Exercises in Fitting a Nanobody to a Mixed Greasy and Charged Surface

How does a small binder hold a surface that is greasy in one place, charged in another, and edged by a strand whose backbone wants hydrogen-bond partners? The target here, a bacterial GNAT superfamily N-acetyltransferase, poses that problem to a nanobody. Structures and outcomes alike are computed by a structure prediction model; no assay has measured any of them.

Target sequence: MWFVNVAWDGGTHAFLLDTCVDPGRQGEGIGAALVRRATDVTREAGCTWLHVDFEPHLERFYARCGFSPTPAGLLRL
Starting nanobody: QVQLVESGGGLVQAEGSLRLSCLVSGDALGVILLGWYRQAPGKQREFVARIFSGGGTNYADSVRGRFTISKDNSKKTLYLQMGSLQPEDTAVYYCRLVSLDSYWGQGTQVTVSS

Here is the predicted structure of the unmutated complex.
Amino acid sequence: MWFVNVAWDGGTHAFLLDTCVDPGRQGEGIGAALVRRATDVTREAGCTWLHVDFEPHLERFYARCGFSPTPAGLLRL
Amino acid sequence: QVQLVESGGGLVQAEGSLRLSCLVSGDALGVILLGWYRQAPGKQREFVARIFSGGGTNYADSVRGRFTISKDNSKKTLYLQMGSLQPEDTAVYYCRLVSLDSYWGQGTQVTVSS
Repeated sequence: MWFVNVAWDGGTHAFLLDTCVDPGRQGEGIGAALVRRATDVTREAGCTWLHVDFEPHLERFYARCGFSPTPAGLLRL
Repeated sequence: QVQLVESGGGLVQAEGSLRLSCLVSGDALGVILLGWYRQAPGKQREFVARIFSGGGTNYADSVRGRFTISKDNSKKTLYLQMGSLQPEDTAVYYCRLVSLDSYWGQGTQVTVSS
């Protein structure tokens, strides 16, 4: 099952949230296609940055999708 | 198979209001956004409004402040509330769902008379 939750900040940034991606078997191909589609549509909408955060095991998957690492922070509330 | 069925179009006087609905049936895998486009006679189809799966909205400059897009996930329905309608808003309005593929409705006619 593949979900792509895209949030928009009202400006030029979009965020992939709660994305369910399985990089094994056939799931990796579908996941990459969904991420590519989200990239295209957020660009068409006028966004210049697409953000994602992910569990460590997905690092290579998102790198292959073209994401560059950047410092980020999480604050438990 | 995904199907989109628009409703709510019709004839309305200038400065009037209409609410368009788009019922989504079938299973769409990985919905990224939903939107409304329109095509006036002799013109190319143009973007009107979109709503991202996470809730953010984006509007064409020509409708900003007059139109409101929303969705009801439980009813699988996309809405376009159109206010302060002008003759220039006359067009066939199309619902769009974007996932791996794009899906389009058949369109609903909106006619604004002066």

Numbering runs sequentially along each chain, not by an antibody scheme. On the target, the loop Met1 to Asn5 leads into the strand Val6 to Trp8. Beside them lie helices with nonpolar Ala33, Leu34 and Val41 and charged Arg37 and Glu44. Every replacement below is in the binder, and each step is compared with the parent sequence, the best design so far.

1. Problem: Leu33Ile (CDR1), Arg96Lys and Leu100Val (both CDR3) are made together. Is this version a better binder than the parent sequence? Solution: No, it is predicted to be the poorer binder. In the parent, Leu33 packs on the target's Val41 and Leu100 on its Ala33 and Leu34, while Arg96 sits near the like-charged Arg37. The variant has no reliable modelled placement, so its new contacts cannot be read. The shorter Val100 may fill the helix surface less well, but the trio is not separable.

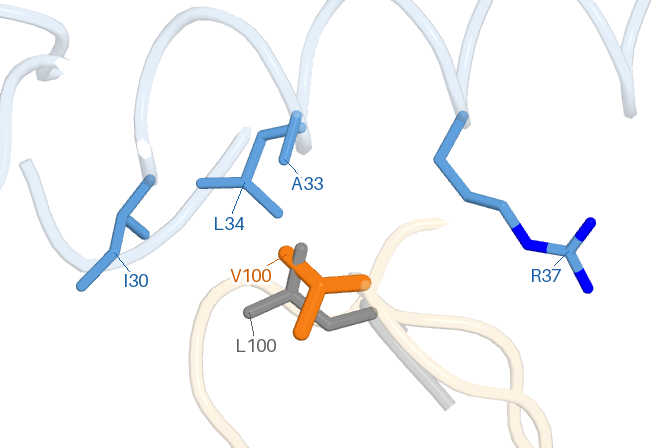
Leu100Val near the target's Ile30, Ala33, Leu34 and Arg37, with the old side chain gray, the new one orange and the target blue. The close-ups each come from a single predicted structure, whose polar contacts are dashed; the text counts only contacts that most of the models share.

2. Problem: Arg50Asn and Phe52Ser (CDR2) join Ser99Phe (CDR3). Does binding to the target go down? Solution: Yes, predicted binding goes down. Arg50 packs on the target's Ala45, Phe52 covers Val6 and Trp8, and the backbone of Ser99 hydrogen-bonds to Arg37. With the replacements, the model finds no dependable docking. A likely factor is the loss of a large aromatic over Trp8, since serine is small and polar.

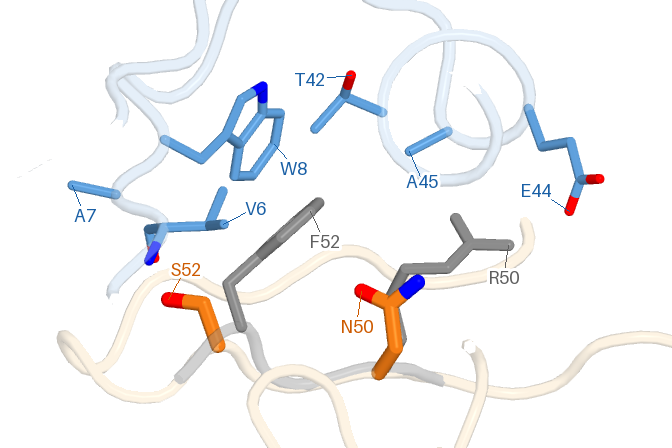
Phe52Ser and Arg50Asn, laid onto the earlier design's pose, near the target's Val6, Trp8, Glu44 and Ala45.

3. Problem: Ile32Val (CDR1) is combined with Phe52Leu and Ser53His (CDR2). Is the variant predicted to strengthen or weaken binding? Solution: Predicted to weaken it. Ile32 packs on the target's Val4, Arg37 and Ala38, Phe52 on Val6 and Trp8, and the Ser53 side chain hydrogen-bonds to the backbone of Val4 and Val6. None of this can be traced in the variant, whose position is uncertain. Leucine is greasy but not aromatic, which may matter beside Trp8.

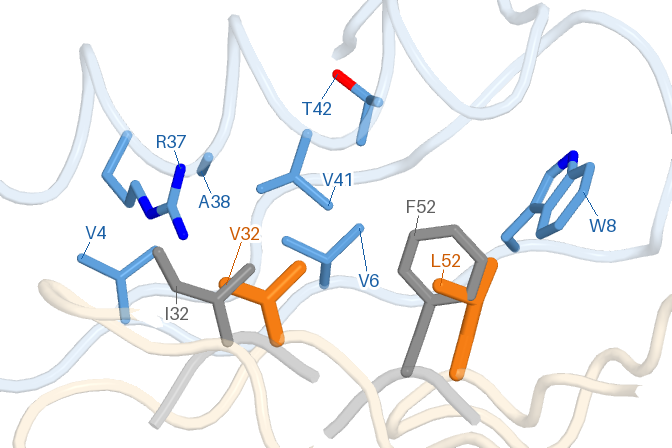
Ile32Val and Phe52Leu near the target's Val4, Val6, Trp8, Arg37 and Ala38.

4. Problem: Val31Met (CDR1), Phe52Ile (CDR2) and Leu100Phe (CDR3) are introduced. What is the best estimate: does binding strengthen, weaken or hold? Solution: It weakens, by this computed estimate. Val31 only grazes the target's Val4, whereas Phe52 packs on Val6 and Trp8, and Leu100 on Ala33 and Leu34. The model cannot place the variant with confidence. Perhaps Phe100 is too bulky for the space Leu100 occupies, though any of the three could be responsible.

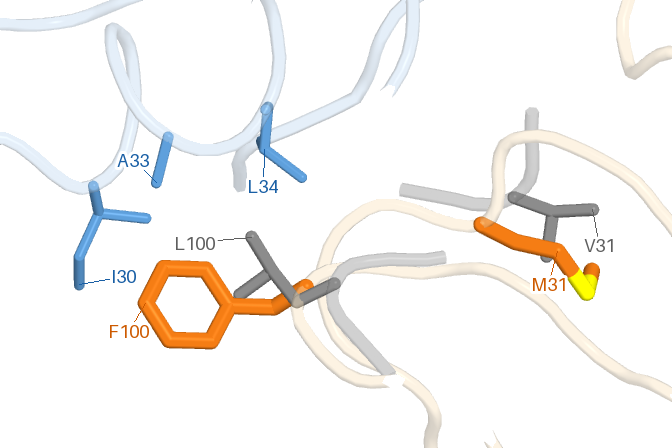
Leu100Phe and Val31Met near the target's Ile30, Ala33 and Leu34.

5. Problem: Ser53Pro (CDR2), Arg96Ser and Leu100Ala (CDR3) are made together. True or false: binding changes very little. Solution: False; predicted binding deteriorates. The parent's Ser53 hydrogen-bonds to the backbone of the target's Val4 and Val6, Arg96 lies near Arg37, and Leu100 packs on Ala33 and Leu34. No trustworthy arrangement replaces these. Alanine has little side chain to cover the helix, a plausible part of the loss.

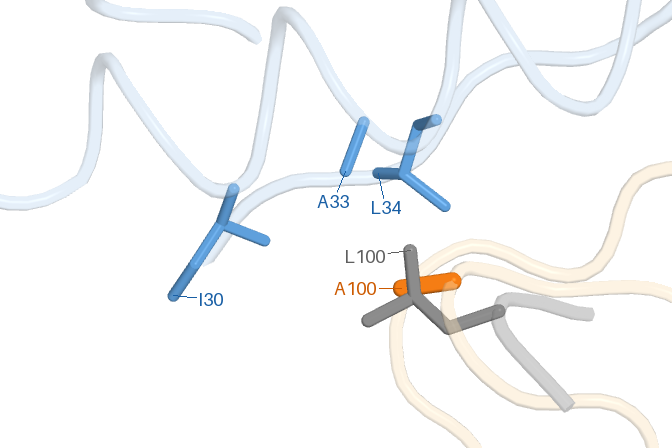
Leu100Ala near the target's Ile30, Ala33 and Leu34.

6. Problem: Gly55Met and Asn58Leu (CDR2) accompany Ser99Asn (CDR3). Is this a better binder than the parent sequence? Solution: No, the two are predicted to be on par, and the parent stays. Gly55 merely brushes the target's Val6; Met55 packs on Ala7 and pairs backbone to backbone with Val6 and Trp8. Leu58 packs on Trp8 as Asn58 does, and residue 99 keeps its backbone hydrogen bond to Arg37. Ser102 loses its hydrogen bond to Arg37, which may offset the gain.

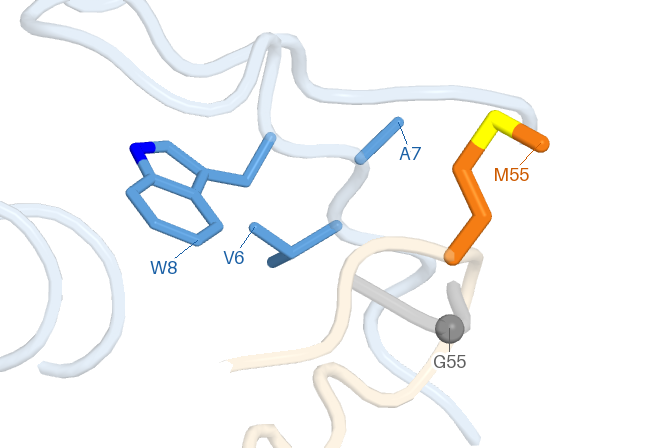
Gly55Met near the target's Val6, Ala7 and Trp8.

7. Problem: Gly54Arg and Thr57Trp (CDR2) are paired with Leu100Tyr (CDR3). Does binding go down? Solution: Yes, it is predicted to go down. Gly54 hydrogen-bonds through its backbone to the target's Asn5 and to the backbone of Val6; Thr57 lies at the margin of Trp8, and Leu100 packs on Ala33 and Leu34. The model settles on no clear pose for the variant. All three new side chains are larger, so crowding is a reasonable suspicion.

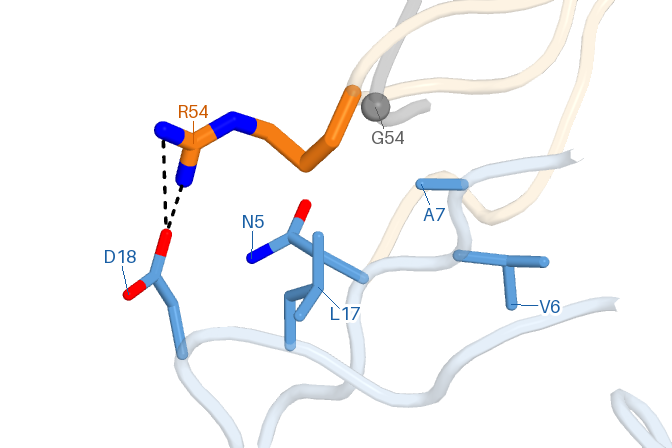
Gly54Arg near the target's Asn5, Val6, Ala7, Leu17 and Asp18.

8. Problem: Three CDR3 replacements, Ser99Asn, Asp101Gly and Ser102Asp, are made near the target's Arg37. Do they strengthen or weaken binding? Solution: Neither; predicted binding stays about the same, and the parent is kept. Asn99 preserves the backbone hydrogen bond to Arg37, and residue 101 touches Arg37 only lightly either way. Asp102 makes slight contact where Ser102 had a hydrogen bond. Leu29 also leaves the target's Trp2, while Arg96 no longer crowds Arg37. These small losses and reliefs may cancel.

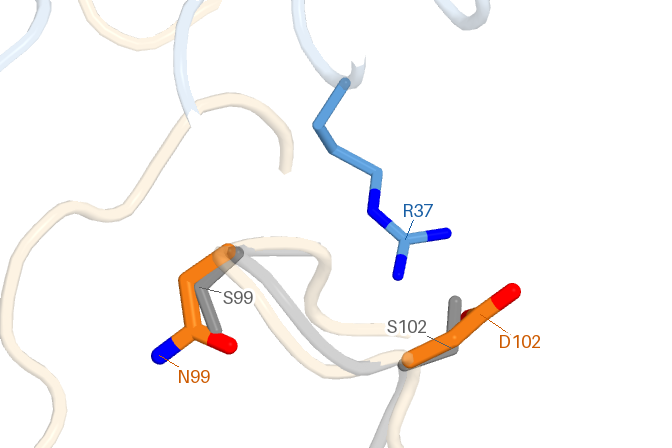
Ser99Asn and Ser102Asp near the target's Arg37.

9. Problem: Two CDR2 glycines are filled in, Gly54Leu and Gly56Ile. What is the best estimate of the effect? Solution: Binding weakens, by this modelled estimate. Gly54 makes backbone hydrogen bonds to the target's Asn5 and Val6, and Gly56 skims Trp8. The variant yields no pose firm enough to show what replaces them. Bulk may be unwelcome where the loop backbone runs close to the strand, but the pair is untested singly.

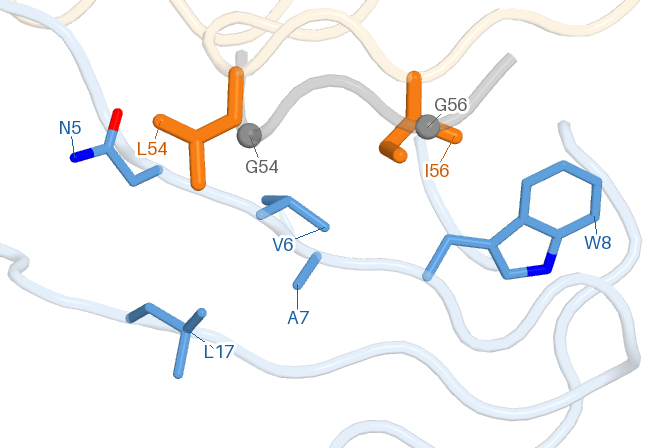
Gly54Leu and Gly56Ile near the target's Asn5, Val6, Ala7 and Trp8.

10. Problem: Phe52Lys and Gly56Phe (CDR2) come with Leu100Ala (CDR3). True or false: binding changes very little. Solution: False; binding is predicted to deteriorate. Phe52 packs on the target's Val6 and Trp8, Gly56 lies at the edge of Trp8, and Leu100 packs on Ala33 and Leu34. The modelled complex loses its definition. Lysine puts a charge where the parent has an aromatic ring, a probable handicap on a nonpolar patch.

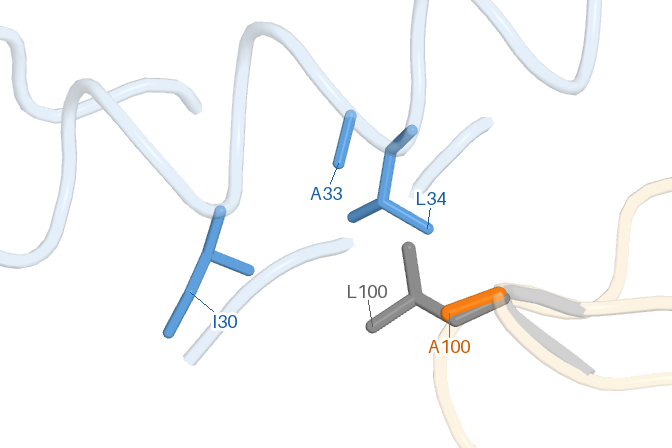
Leu100Ala, laid onto the earlier design's pose, near the target's Ile30, Ala33 and Leu34.

11. Problem: Gly30Tyr (CDR1) and Ser53Gly (CDR2) are made together. Is this a better binder than the parent sequence? Solution: Yes, by a wide margin in the prediction, and both replacements enter the parent. Gly30 only grazes the target's Trp2, Val4 and Leu34; Tyr30 packs on Leu34 and pairs backbone to backbone with Trp2. Nearby, Val24 and Ala28 now pack on Met1. Gly53 gives up the serine's hydrogen bonds to the backbone of Val4 and Val6. The added aromatic surface plausibly outweighs that loss, though the pair is not separated.

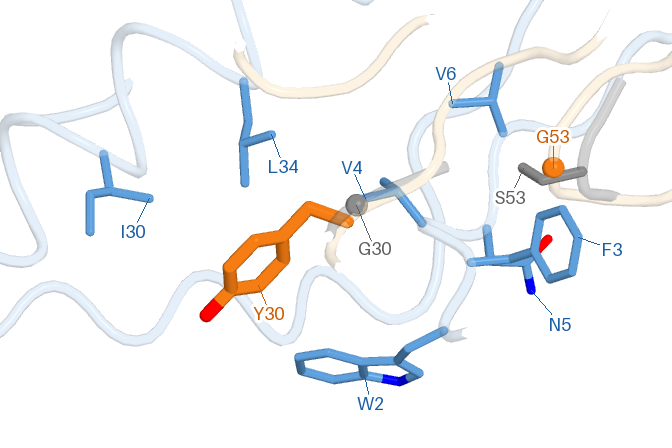
Gly30Tyr and Ser53Gly near the target's Trp2, Val4, Val6 and Leu34.

12. Problem: In the new parent, Leu29Tyr and Tyr30Ser (CDR1) join Val98Gly (CDR3). Does binding go down? Solution: Yes, it is predicted to go down a great deal. Leu29 packs on the target's Trp2, Tyr30 on Leu34, and Val98 on Arg37 and Val41. The model gives no settled pose for the variant. Ser30 and Gly98 both remove nonpolar surface, which could account for much of the drop.

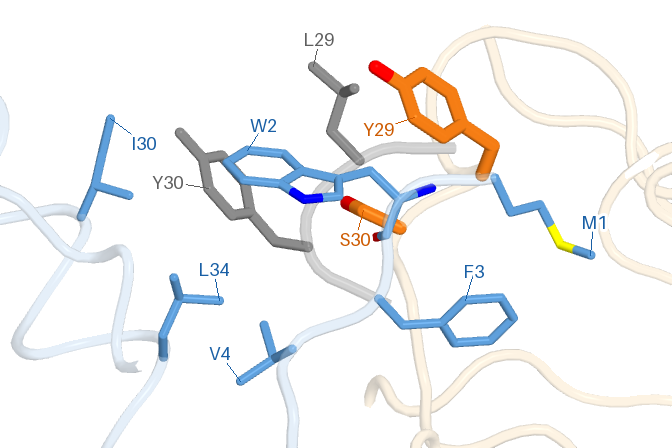
Tyr30Ser and Leu29Tyr, laid onto the earlier design's pose, near the target's Met1, Trp2 and Leu34.

13. Problem: Val31Ile (CDR1), Phe52Trp and Gly56Asp (CDR2) are introduced. Do they strengthen or weaken binding? Solution: They are predicted to strengthen it, and all three are carried forward. Ile31 keeps valine's backbone pairing with the target's Trp2 and Val4 and its packing on Trp2 and Phe3. Trp52 holds Val6, Trp8 and Ala45 and adds Val41 and Thr42. Asp56, where glycine had no steady contact, packs on Trp8 and hydrogen-bonds to its backbone. The larger aromatic and the new polar contact may both help.

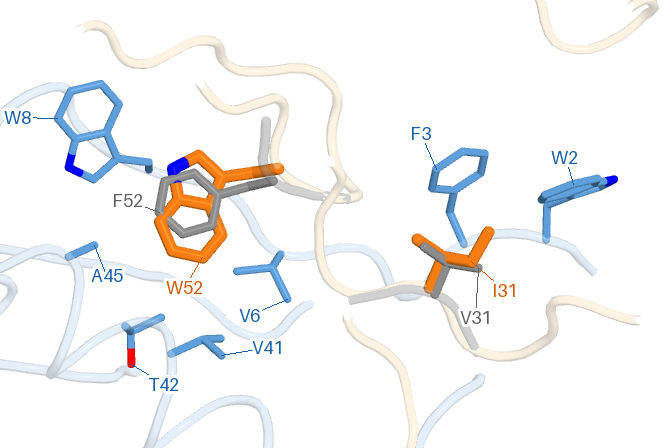
Phe52Trp and Val31Ile near the target's Trp2, Phe3, Trp8, Val41 and Thr42.

14. Problem: Tyr30Val and Ile32Phe alter CDR1. What is the best estimate of the effect? Solution: Binding weakens severely, by this predicted estimate. Tyr30 packs on the target's Gln26, Ile30 and Leu34 and pairs with the backbone of Trp2; Ile32 packs on Val4, Arg37 and Ala38. The variant's pose is too uncertain to compare. Valine lacks tyrosine's ring and reach, a likely cost, but Phe32 could share the blame.

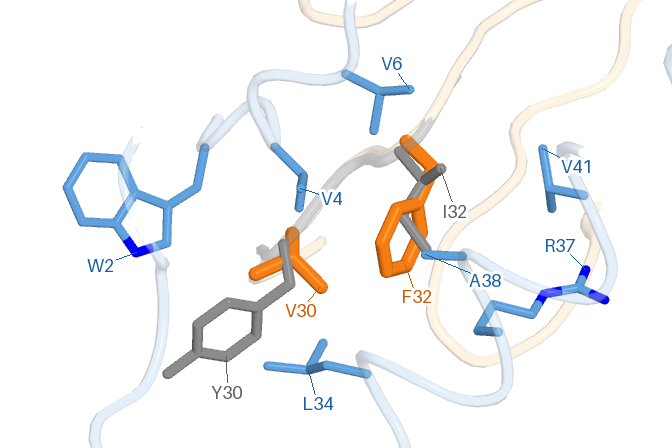
Ile32Phe and Tyr30Val near the target's Trp2, Val4, Leu34, Arg37 and Ala38.

15. Problem: Ile31Thr (CDR1) and Val98Ile (CDR3) are made. True or false: binding changes very little. Solution: False; predicted binding deteriorates sharply. Thr31 keeps the backbone pairing with the target's Trp2 and Val4 and the packing on Phe3, but not the packing on Trp2. Ile98 still packs on Arg37 and Val41. Elsewhere, Tyr37 loses its hydrogen bond to Glu44 and Asp56 its packing on Trp8. Threonine's polarity may suit this spot poorly, yet these contacts do not fully explain so large a fall.

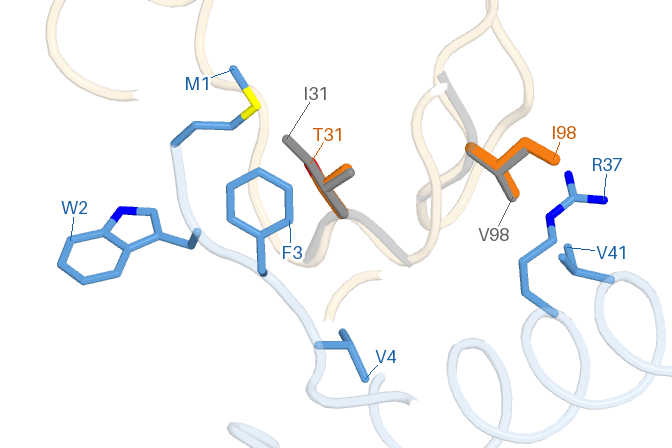
Ile31Thr and Val98Ile near the target's Trp2, Phe3, Val4, Arg37 and Val41.

16. Problem: Leu29Arg (CDR1), Trp52Asp (CDR2) and Asp101Pro (CDR3) are combined. Is this a better binder than the parent sequence? Solution: No, it is predicted to be a far poorer one. Leu29 and Asp101 touch the target's Trp2 and Arg37 only lightly, but Trp52 packs on Val6, Trp8, Val41, Thr42 and Ala45. The variant cannot be placed reliably. Swapping a broad aromatic for a small charged group is the most evident chemical cost.

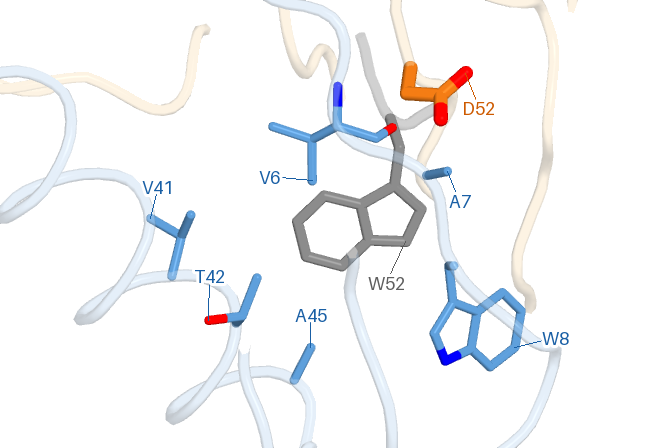
Trp52Asp, laid onto the earlier design's pose, near the target's Val6, Trp8, Val41, Thr42 and Ala45.

17. Problem: Leu29Pro (CDR1) is made with Asp101Asn and Ser102Asp (CDR3). Does binding go down? Solution: No, it is predicted to go up, and all three replacements join the parent. Yet the contacts hardly move: residue 29 still skims the target's Trp2, and residues 101 and 102 still lie lightly against Arg37. Tyr30 even loses its packing on Ile30. The contacts do not explain this gain.

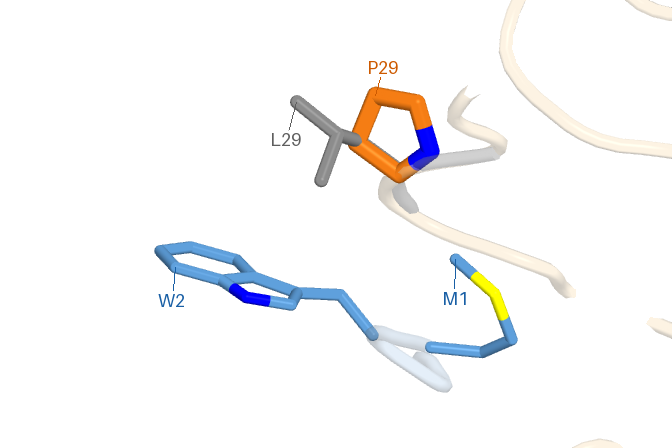
Leu29Pro near the target's Met1 and Trp2.

18. Problem: Gly53Asn and Gly54Asn replace neighboring CDR2 glycines. Do they strengthen or weaken binding? Solution: They are predicted to weaken it greatly. Asn53 stays at the edge of the target's Phe3, Val4 and Asn5. Gly54 pairs backbone to backbone with Val6; Asn54 instead uses its side chain to reach that backbone. Asp102 gains a salt bridge with Arg37, but Ile31 loses its packing on Met1 and its backbone bond to Trp2, and Tyr30 its hydrogen bond to Gln26. The added bulk may disturb the fit across the loops.

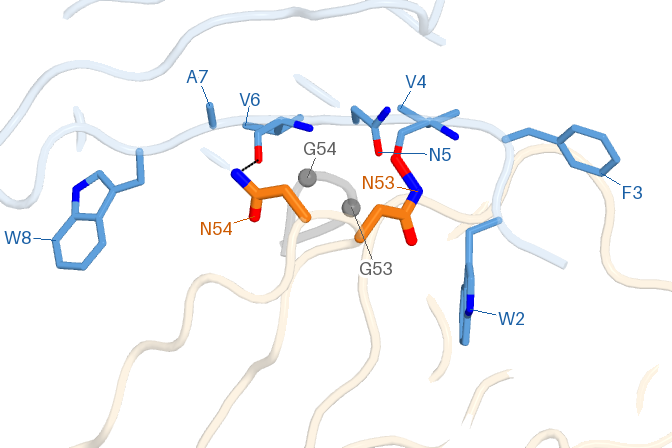
Gly53Asn and Gly54Asn near the target's Phe3, Val4, Asn5 and Val6.

19. Problem: Gly53Asp and Asp56Ile (CDR2) are made with Asp102Ser (CDR3). What is the best estimate of the effect? Solution: Binding weakens strongly, by this computed estimate, so the parent stands. Asp53 and Ser102 have no steady contact with the target. Ile56 packs on Ala7 but loses Asp56's packing on Trp8 and hydrogen bond to its backbone. Tyr30 also loses its hydrogen bonds to Trp2 and Gln26. Isoleucine cannot replace the side-chain hydrogen bond, a probable part of the cost.

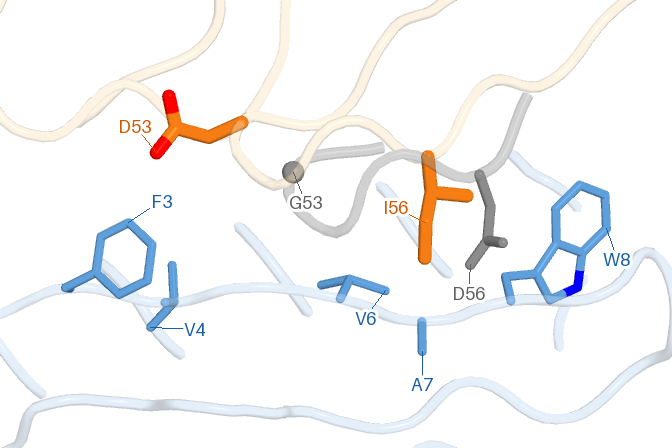
Asp56Ile and Gly53Asp near the target's Phe3, Val4, Val6, Ala7 and Trp8.

The best design is the parent left by step 17, predicted to bind far better than the starting nanobody: QVQLVESGGGLVQAEGSLRLSCLVSGDAPYIILLGWYRQAPGKQREFVARIWGGGDTNYADSVRGRFTISKDNSKKTLYLQMGSLQPEDTAVYYCRLVSLNDYWGQGTQVTVSS

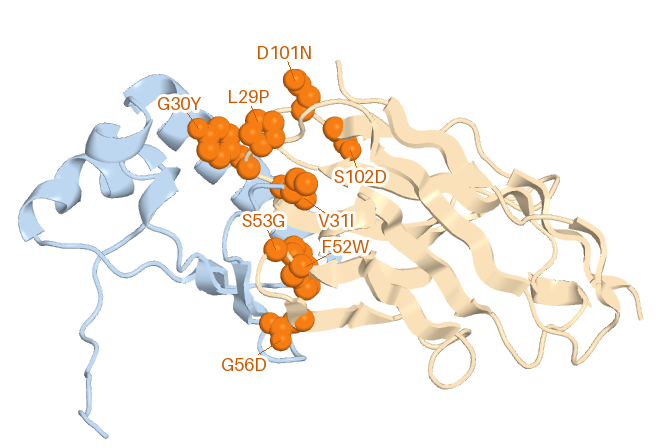
The whole final complex, with the target pale blue, the binder pale orange, and the side chains that differ from the start as orange spheres.

What does this target want from a binder? The predictions favor a large aromatic at two positions. Tyr30 covers the target's Leu34 and reaches Gln26, and both serine and valine there accompany large losses. Trp52 spans Val6, Trp8, Val41, Thr42 and Ala45; smaller, non-aromatic or charged side chains at 52 appear only in weakened variants.

Between these anchors, they favor nonpolar Ile31, Ile32 and Leu33 in CDR1, and Val98 and Leu100 in CDR3. Every replacement tried at Leu100, smaller or larger, falls in a weakened group, though never alone. Asp56 suits the strand edge by bonding to the backbone of Trp8. Gly54 is best left without a side chain, as arginine, leucine and asparagine all coincide with losses. Gly53 also looks preferable to the bulkier residues tried.

Near Arg37, position 99 tolerates asparagine, and Asp102 is compatible with good predicted binding, though its own contribution is unproven. Avoid putting charge at 52, bulk at 54, or small or polar groups at 30. Because most replacements were made in company, these are leanings to test one at a time.